Q: The target is an orphan protein from Pseudoalteromonas: MLSKYVSALAMCGLLVLSPFTYADLSSVPKPDNLDIRMQLDDEYPMILTGFVRLNAQQVLNFYFDKLGDPTNMVEEIGRQTLFFKQSNETIKISVYQQNDWTEISIMVTQ

The starting minibinder is: QEEEEELSEEELEEKIDMLLDEIKENPSMKKFVERFKRAVASDGSGSFTKDELRALYKYLKKLVKQQ

Structure prediction before any mutation:
């Protein structure tokens, strides 16, 4: 009855069993070469701040490409904030360009 | 269970004010805090949600410990 499926699951189960059980910021994409200045992800709200040598539009495009359409977007002078919902989490990404650097601040709440 | 860490908004604001007072004499830390406050303020209304206050409190605690 289930013996054929058990064999297939056993083979897949031998590949990798990494810890998937705790929340962290690893599920939120980050641009290459992000200079992380603060990362507090041991419990909600999880926080990461850093700087990257991309302009704001490049950072926004990175997140649109990786995460799709935000559920909400707020614009202020010089700052754009993207909201994404994934599973039971809200991901808030603040993008603030200063000269040649863009500050990225990520906050994940549940 | 972390139920004893569920502070009211008023309690969070008081603890945040105390931590801000601790860094008053450090211009670099004040600058980081102001940038973070602007980053977490989601809607421009001038008020912080409880989650935003919790984030600011966590950030400040870490910042103060790093000096």
């Amino acid at each position: 009855m289930l013996s054929k499926y058990v064999s297939a699951l056993a083979m897949c189960g031998l590949l990798v069993l990494s810890p998937f059980t705790y929340a962290d910021l690893s599920s939120v994409p980050k641009p290459d070469n992000l200079d992380i200045r603060m990362q507090l992800d041991d419990e909600y709200p999880m926080i990461l701040t850093g700087f990257v040598r991309l302009n704001a539009q490049q950072v926004l495009n990175f997140y649109f490409d990786k995460l799709g359409d935000p559920t909400n977007m707020v614009e202020e002078i010089g700052r754009q904030t993207l909201f994404f919902k994934q599973s039971n989490e809200t991901i808030k990404i603040s993008v603030y360009q200063q000269n040649d650097w863009t500050e990225i601040s990520i906050m994940v709440t549940q | 269970q972390e139920e004893e860490e569920e502070l009211s908004e008023e309690e969070l604001e008081e603890k945040i004010d105390m931590l801000l007072d601790e860094i008053k004499e450090n211009p670099s830390m004040k600058k980081f805090v102001e940038r973070f406050k602007r980053a977490v303020a989601s809607d421009g209304s001038g008020s912080f949600t409880k989650d935003e206050l919790r984030a600011l409190y966590k950030y400040l605690k870490k910042l103060v410990k790093q000096q």

A: All structures and effects on binding here are computed, not measured.

Q: The first candidate carries Ala41→Asp, Lys58→Met and Lys62→Arg. On the target, Ala41 grazes Glu76, and Lys62 rests on Met38 and Leu40. Lys58 lies against Leu40, forms a salt bridge with Asp42 and hydrogen-bonds to the backbone of Glu43 and Pro45. Is predicted binding less or more avid?

A: Far less avid, with no reliable placement on the target. Methionine cannot replace lysine's charged, hydrogen-bonding tip, a plausible cause, though the mutations are not separated.

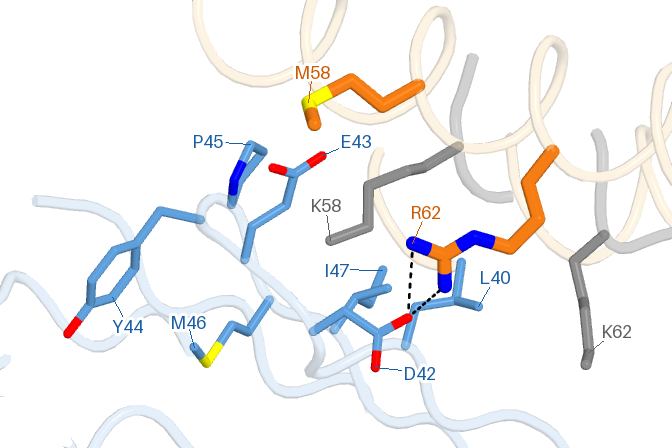
Lys58→Met and Lys62→Arg near target Leu40, Asp42 and Glu43, with old side chains gray, new ones orange and target residues blue. The close-ups each come from a single predicted structure, whose polar contacts are dashed; the text follows the consensus of the predictions, so the two can differ.

Q: Take Val40→Ile, Lys58→Met and Tyr59→Leu. Val40 touches the target's Met107 and makes a backbone hydrogen bond with its Lys92; Tyr59 leans on its Met38. What is the expected impact?

A: Predicted binding strength decreases. The binder sits differently, with Leu59 on target Ser105 and Met107, while Ile40 only brushes Met38 and Met58 brushes Arg79. Losing Lys58's polar anchor may permit the shift.

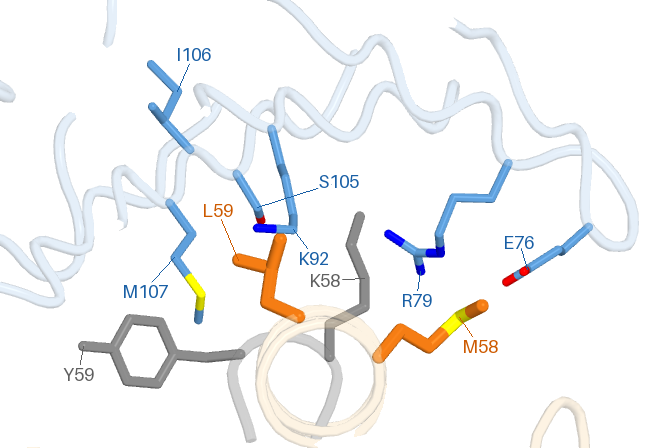
Lys58→Met and Tyr59→Leu near target Arg79, Ser105 and Met107, with the old binder overlaid on the new pose.

Q: Would Val40→Ile, Lys58→Met and Lys62→Arg together, at those same contacts, bind more weakly or strongly than the start?

A: Much more weakly, the model predicts, and no dependable pose emerges. Lys58→Met is common to all three candidates, making it the main suspect.

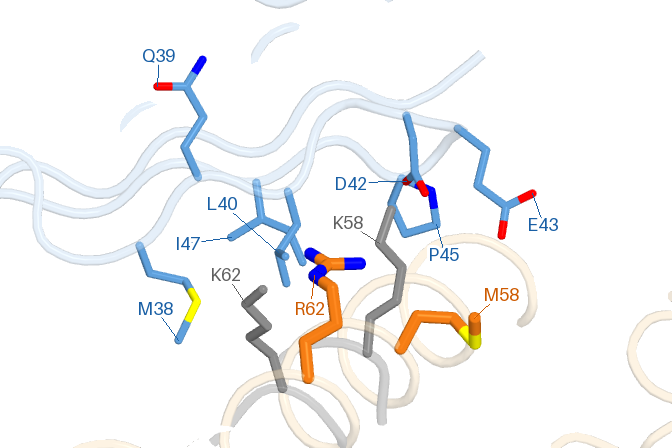
Lys58→Met and Lys62→Arg overlaid on the earlier pose, near target Met38, Leu40 and Asp42.

Q: In which direction do Glu3→Ser, Ala41→Asp and Lys62→Arg push modelled binding? Glu3 has no lasting target contact.

A: Downward. Arg62 still covers target Met38 and Leu40, while Ser3 and Asp41 make no steady contact. These small differences do not explain the drop.

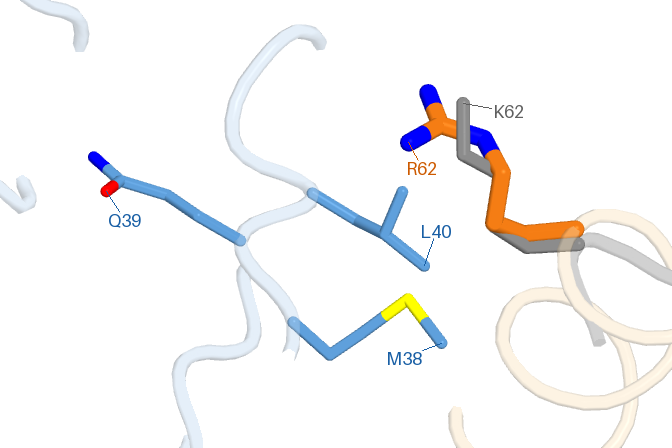
Lys62→Arg beside target Met38, Gln39 and Leu40.

Q: Now pair Lys62→Arg with Phe48→Leu, at a loop residue with no stable target contact. Does predicted binding retain, exceed or fall short of the starting level?

A: It exceeds it, and this becomes the working design. Leu48 stays off the target and Arg62 keeps lysine's contacts, while target Ile47 now meets Tyr59 instead of Ala55. The third helix may settle differently, but neither mutation can be credited alone.

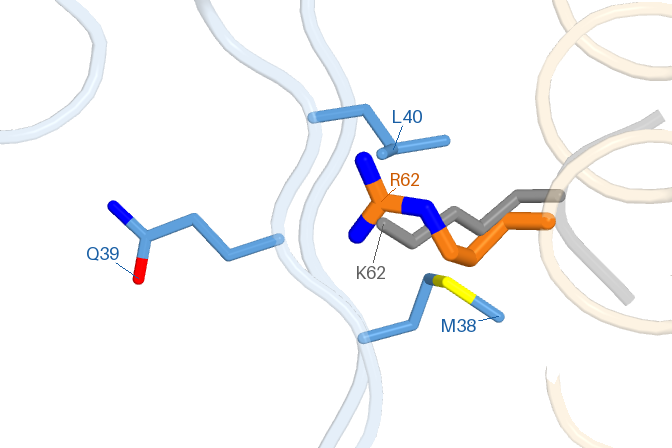
Lys62→Arg with target Met38, Gln39 and Leu40.

Q: Glu5→Gln changes a residue with no steady contact, and Lys58→Met replaces the partner of target Asp42. Is that computed to bind less or more avidly than the working design?

A: Far less avidly, with no trustworthy pose. Methionine keeps a long, greasy side chain, so the acidic target loop probably needs the missing charge and hydrogen bonds.

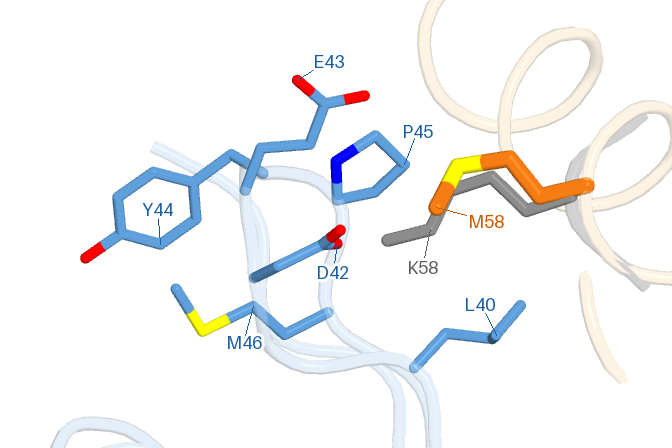
Lys58→Met beside target Leu40, Asp42, Glu43 and Pro45.

Q: Phe36 lies on the target's Ile47 and Thr49, and Tyr59 on its Met38 and Ile47. What do Phe36→Ala and Tyr59→Asp do?

A: Predicted binding falls sharply, and the binder finds no convincing position. Two aromatic rings leave a largely hydrophobic strand surface, and aspartate is likely costly to bury there.

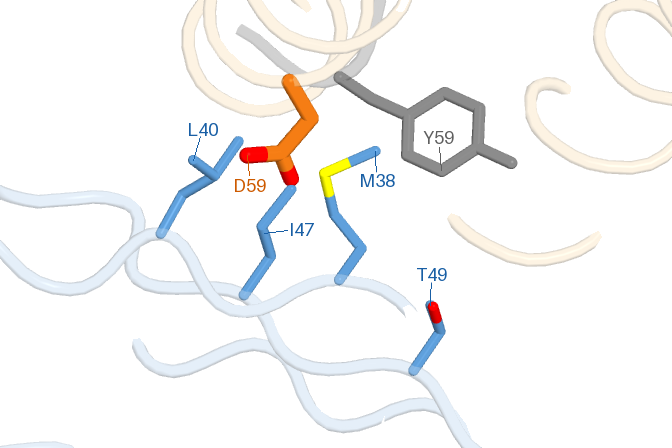
Tyr59→Asp overlaid on the earlier pose, near target Met38 and Ile47.

Q: Would Lys58→Arg and Tyr59→Leu, facing the target's acidic loop and its Met38 and Ile47 respectively, bind more weakly or strongly?

A: More weakly, by prediction. Arg58 keeps lysine's contacts and adds a salt bridge to target Glu43. Leu59 touches Ile47 but loses Met38, which the binder's Phe32 and Leu63 now meet. Phe32 also replaces Phe36 on target Thr49. Leucine may cover this patch less well than a ring.

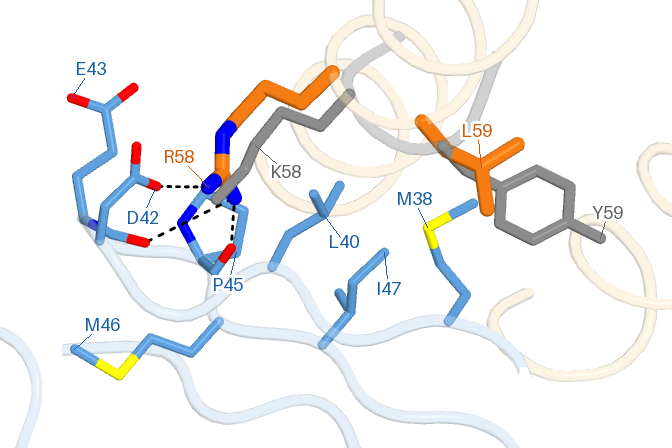
Lys58→Arg and Tyr59→Leu near target Met38, Asp42, Glu43 and Ile47.

Q: Asp51 rests against target Thr109. Which way do Asp51→Glu and Tyr59→Glu move computed binding?

A: Steeply downward, leaving no reliable pose. An acid again replaces the ring on a hydrophobic patch, the likelier cause; Glu51's share is unknown.

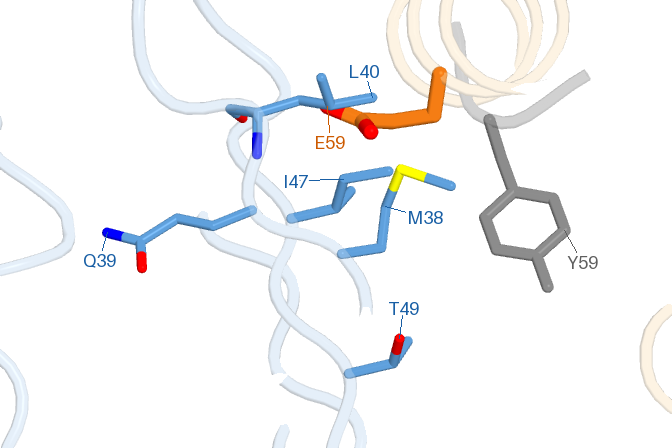
Tyr59→Glu overlaid on the earlier pose, near target Met38 and Ile47.

Q: Consider Glu22→Ala, Ala41→Asp and Ser42→Thr. Glu22 has no steady contact, Ala41 grazes target Lys92, and Ser42 skims Val74, Phe83 and Lys92. Does the candidate match, exceed or fall short of the working design?

A: It is predicted to fall far short. Thr42 gains packing on target Phe83 and a hydrogen bond to Lys92, while Ala22 and Asp41 hold no contact. The contacts do not explain the loss.

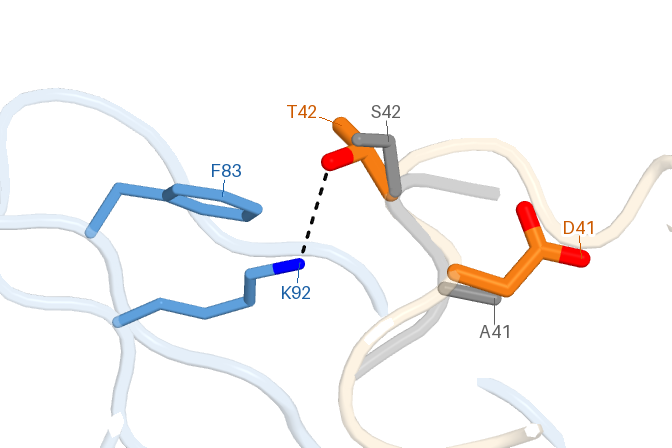
Ser42→Thr and Ala41→Asp near target Phe83 and Lys92.

Q: Arg54 lies on target Pro45 and hydrogen-bonds to the Tyr44 backbone. With Ser42→Thr, Arg54→Lys and Tyr59→Glu, is modelled binding less or more avid?

A: Far less avid, without a credible pose. This fits the earlier acids at position 59, though the other mutations may contribute.

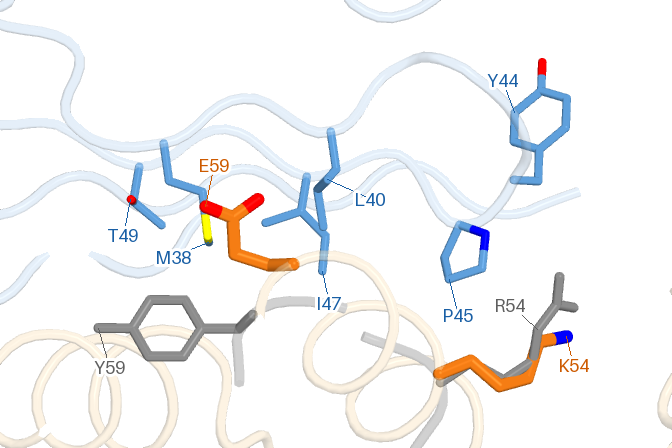
Tyr59→Glu and Arg54→Lys near target Met38, Tyr44, Pro45 and Ile47.

Q: What is the impact of Glu5→Gln and Arg62→Glu? Glu5 is unengaged, and Arg62 covers target Met38 and Leu40.

A: Predicted binding strength increases, so both enter the working design. Glu62 keeps the packing despite the reversed charge, suggesting that the side chain's carbon stem makes this contact. Gln5 brushes target Glu43 and Tyr44, where losing a negative charge may ease repulsion. Binder Arg35 also gains packing on target Gln98.

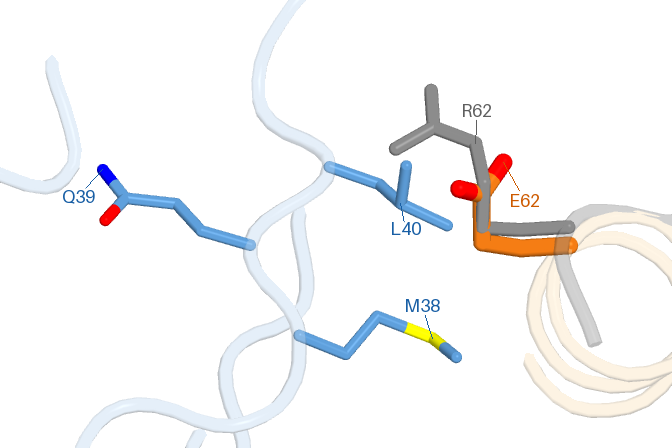
Arg62→Glu beside target Met38, Gln39 and Leu40.

Q: Ser42 now skims target Val74 and Lys92, and Lys58 still grips the acidic loop. Would Ser42→Thr with Lys58→Met bind more weakly or strongly?

A: Much more weakly, according to the model. The binder shifts, Met58 lands on target Ser105, and Thr42 has no lasting contact. The lost anchor is again a likely cause, although Thr42 has also appeared only in poor candidates.

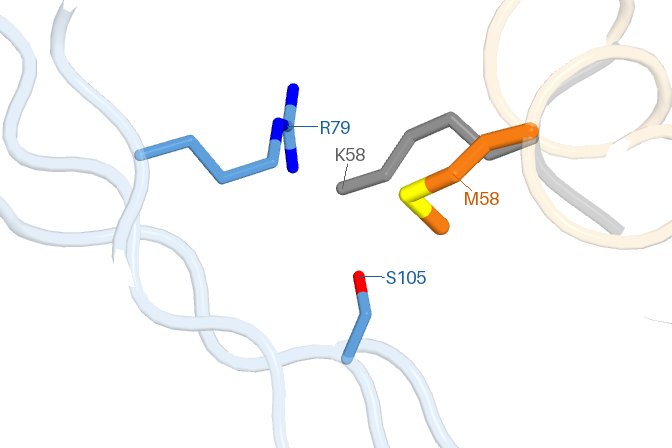
Lys58→Met with target Arg79 and Ser105, the old binder overlaid on the new pose.

Q: Glu4 sits near the like-charged target Glu43, and Val40 contacts target Lys92 and Met107. Where do Glu4→Ala and Val40→Ile push predicted binding?

A: Far downward, with no dependable pose. Removing a repulsion and adding one carbon look mild, and the contacts offer no explanation.

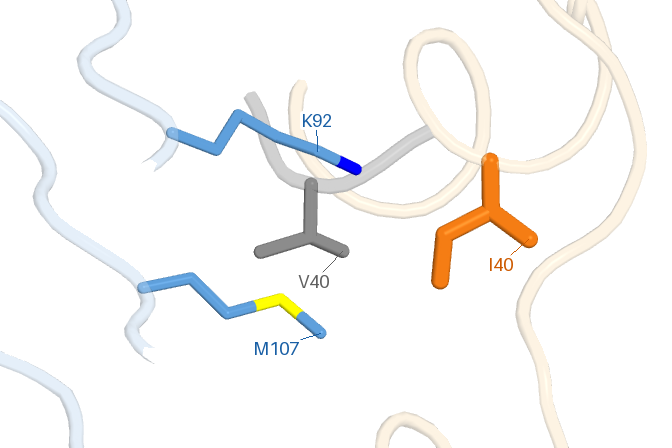
Val40→Ile overlaid on the earlier pose, near target Lys92 and Met107.

Q: Ala41 grazes target Lys92, and Ser47 has no steady contact. With Ala41→Asp and Ser47→Glu, does expected binding hold, rise or fall?

A: It roughly holds, and the working design stays unchanged. Neither acid engages the target, so both probably face solvent. Asp41 is therefore not always costly.

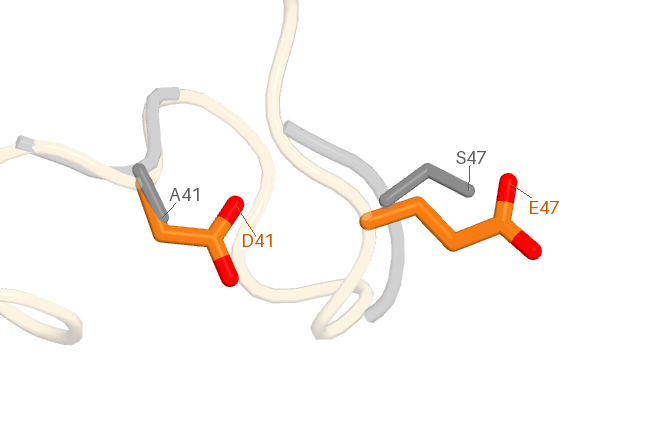
Ala41→Asp and Ser47→Glu, with no target residue close enough to draw.

Q: Gln5 brushes target Glu43 and Tyr44, and Ala55 nestles against target Pro45 and Met107. Do Gln5→Glu and Ala55→Lys bind less or more avidly?

A: Far less avidly in the prediction, with no reliable placement. Lysine probably cannot fit alanine's snug hydrophobic site, and Glu5 returns a negative charge near the acidic loop.

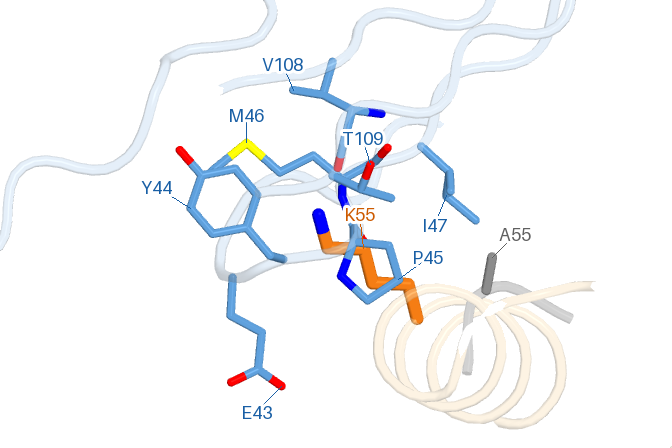
Ala55→Lys overlaid on the earlier pose, near target Pro45, Ile47 and Thr109.

Q: Arg35 rests on target Tyr96 and Gln98 and forms a salt bridge with Glu103; Lys58 pairs with target Asp42. What is the effect of Arg35→Asp and Lys58→Arg?

A: Predicted binding is about the same, and neither is adopted. Asp35 sits near the like-charged Glu103, while Arg58 bridges to both Asp42 and Glu43. Target Ile47 passes from Tyr59 to Ala55. The changes may offset each other, or Arg35 may simply matter little.

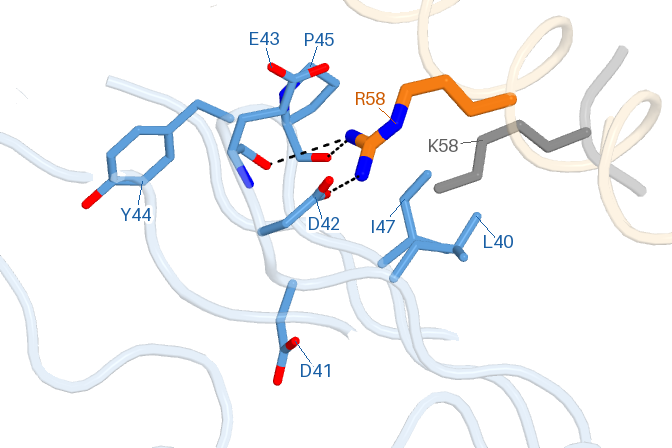
Lys58→Arg near target Leu40, Asp42, Glu43 and Pro45.

Q: Would Glu3→Ser, Arg35→Asp and Val40→Ile bind more weakly or strongly? Glu3 is unengaged, Arg35 pairs with target Glu103, and Val40 meets target Lys92 and Met107.

A: More strongly, the model predicts, and all three are kept. Ser3 stays unengaged, Ile40 preserves valine's contacts, and Asp35 remains near Glu103. Binder Arg38 no longer sits close to target Arg79, which may relieve repulsion. Ile40 also appeared in weaker candidates, so its effect seems to depend on context.

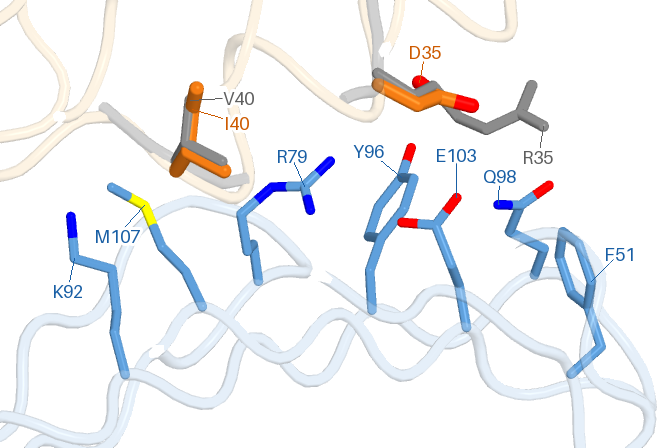
Arg35→Asp and Val40→Ile near target Lys92, Glu103 and Met107.

Q: Which design is best overall?

A: That last one, predicted to bind far better than the start, with a confidently modelled interface. It carries Glu3→Ser, Glu5→Gln, Arg35→Asp, Val40→Ile, Phe48→Leu and Lys62→Glu: QESEQELSEEELEEKIDMLLDEIKENPSMKKFVEDFKRAIASDGSGSLTKDELRALYKYLKELVKQQ

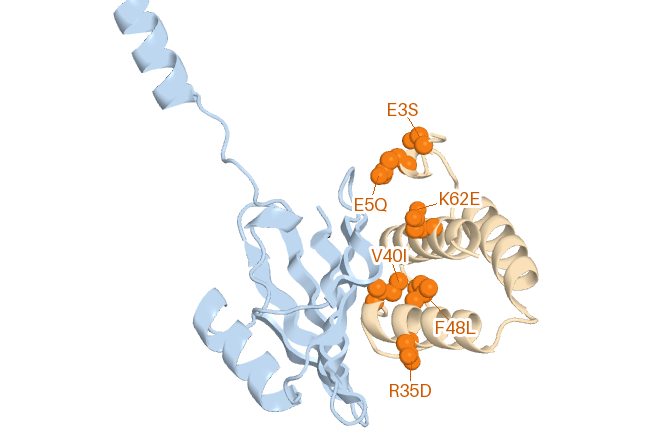
The final complex, with the target pale blue, the binder pale orange and side chains that differ from the start as orange spheres.

Q: What does this target want from a binder?

A: The predictions favor a positive, hydrogen-bonding side chain at binder position 58, lysine or perhaps arginine, against the target's Asp42–Pro45 loop. Beside it, they favor hydrophobic cover for the target's strands: Tyr59 on Met38, Phe36 on Ile47 and Thr49, a small Ala55 against Pro45, Ile47 and Met107, and valine or isoleucine at 40 on Met107. Target Lys92 is held by residue 40's backbone and a salt bridge from Glu52.

Position 62 seems to need a carbon stem over target Met38 and Leu40, with either charge tolerated, as it is at 35. Neutral Gln5 appears to suit the acidic loop. The predictions disfavor methionine at 58, acids or leucine at 59, lysine at 55 and threonine at 42, although each was tried only alongside other mutations.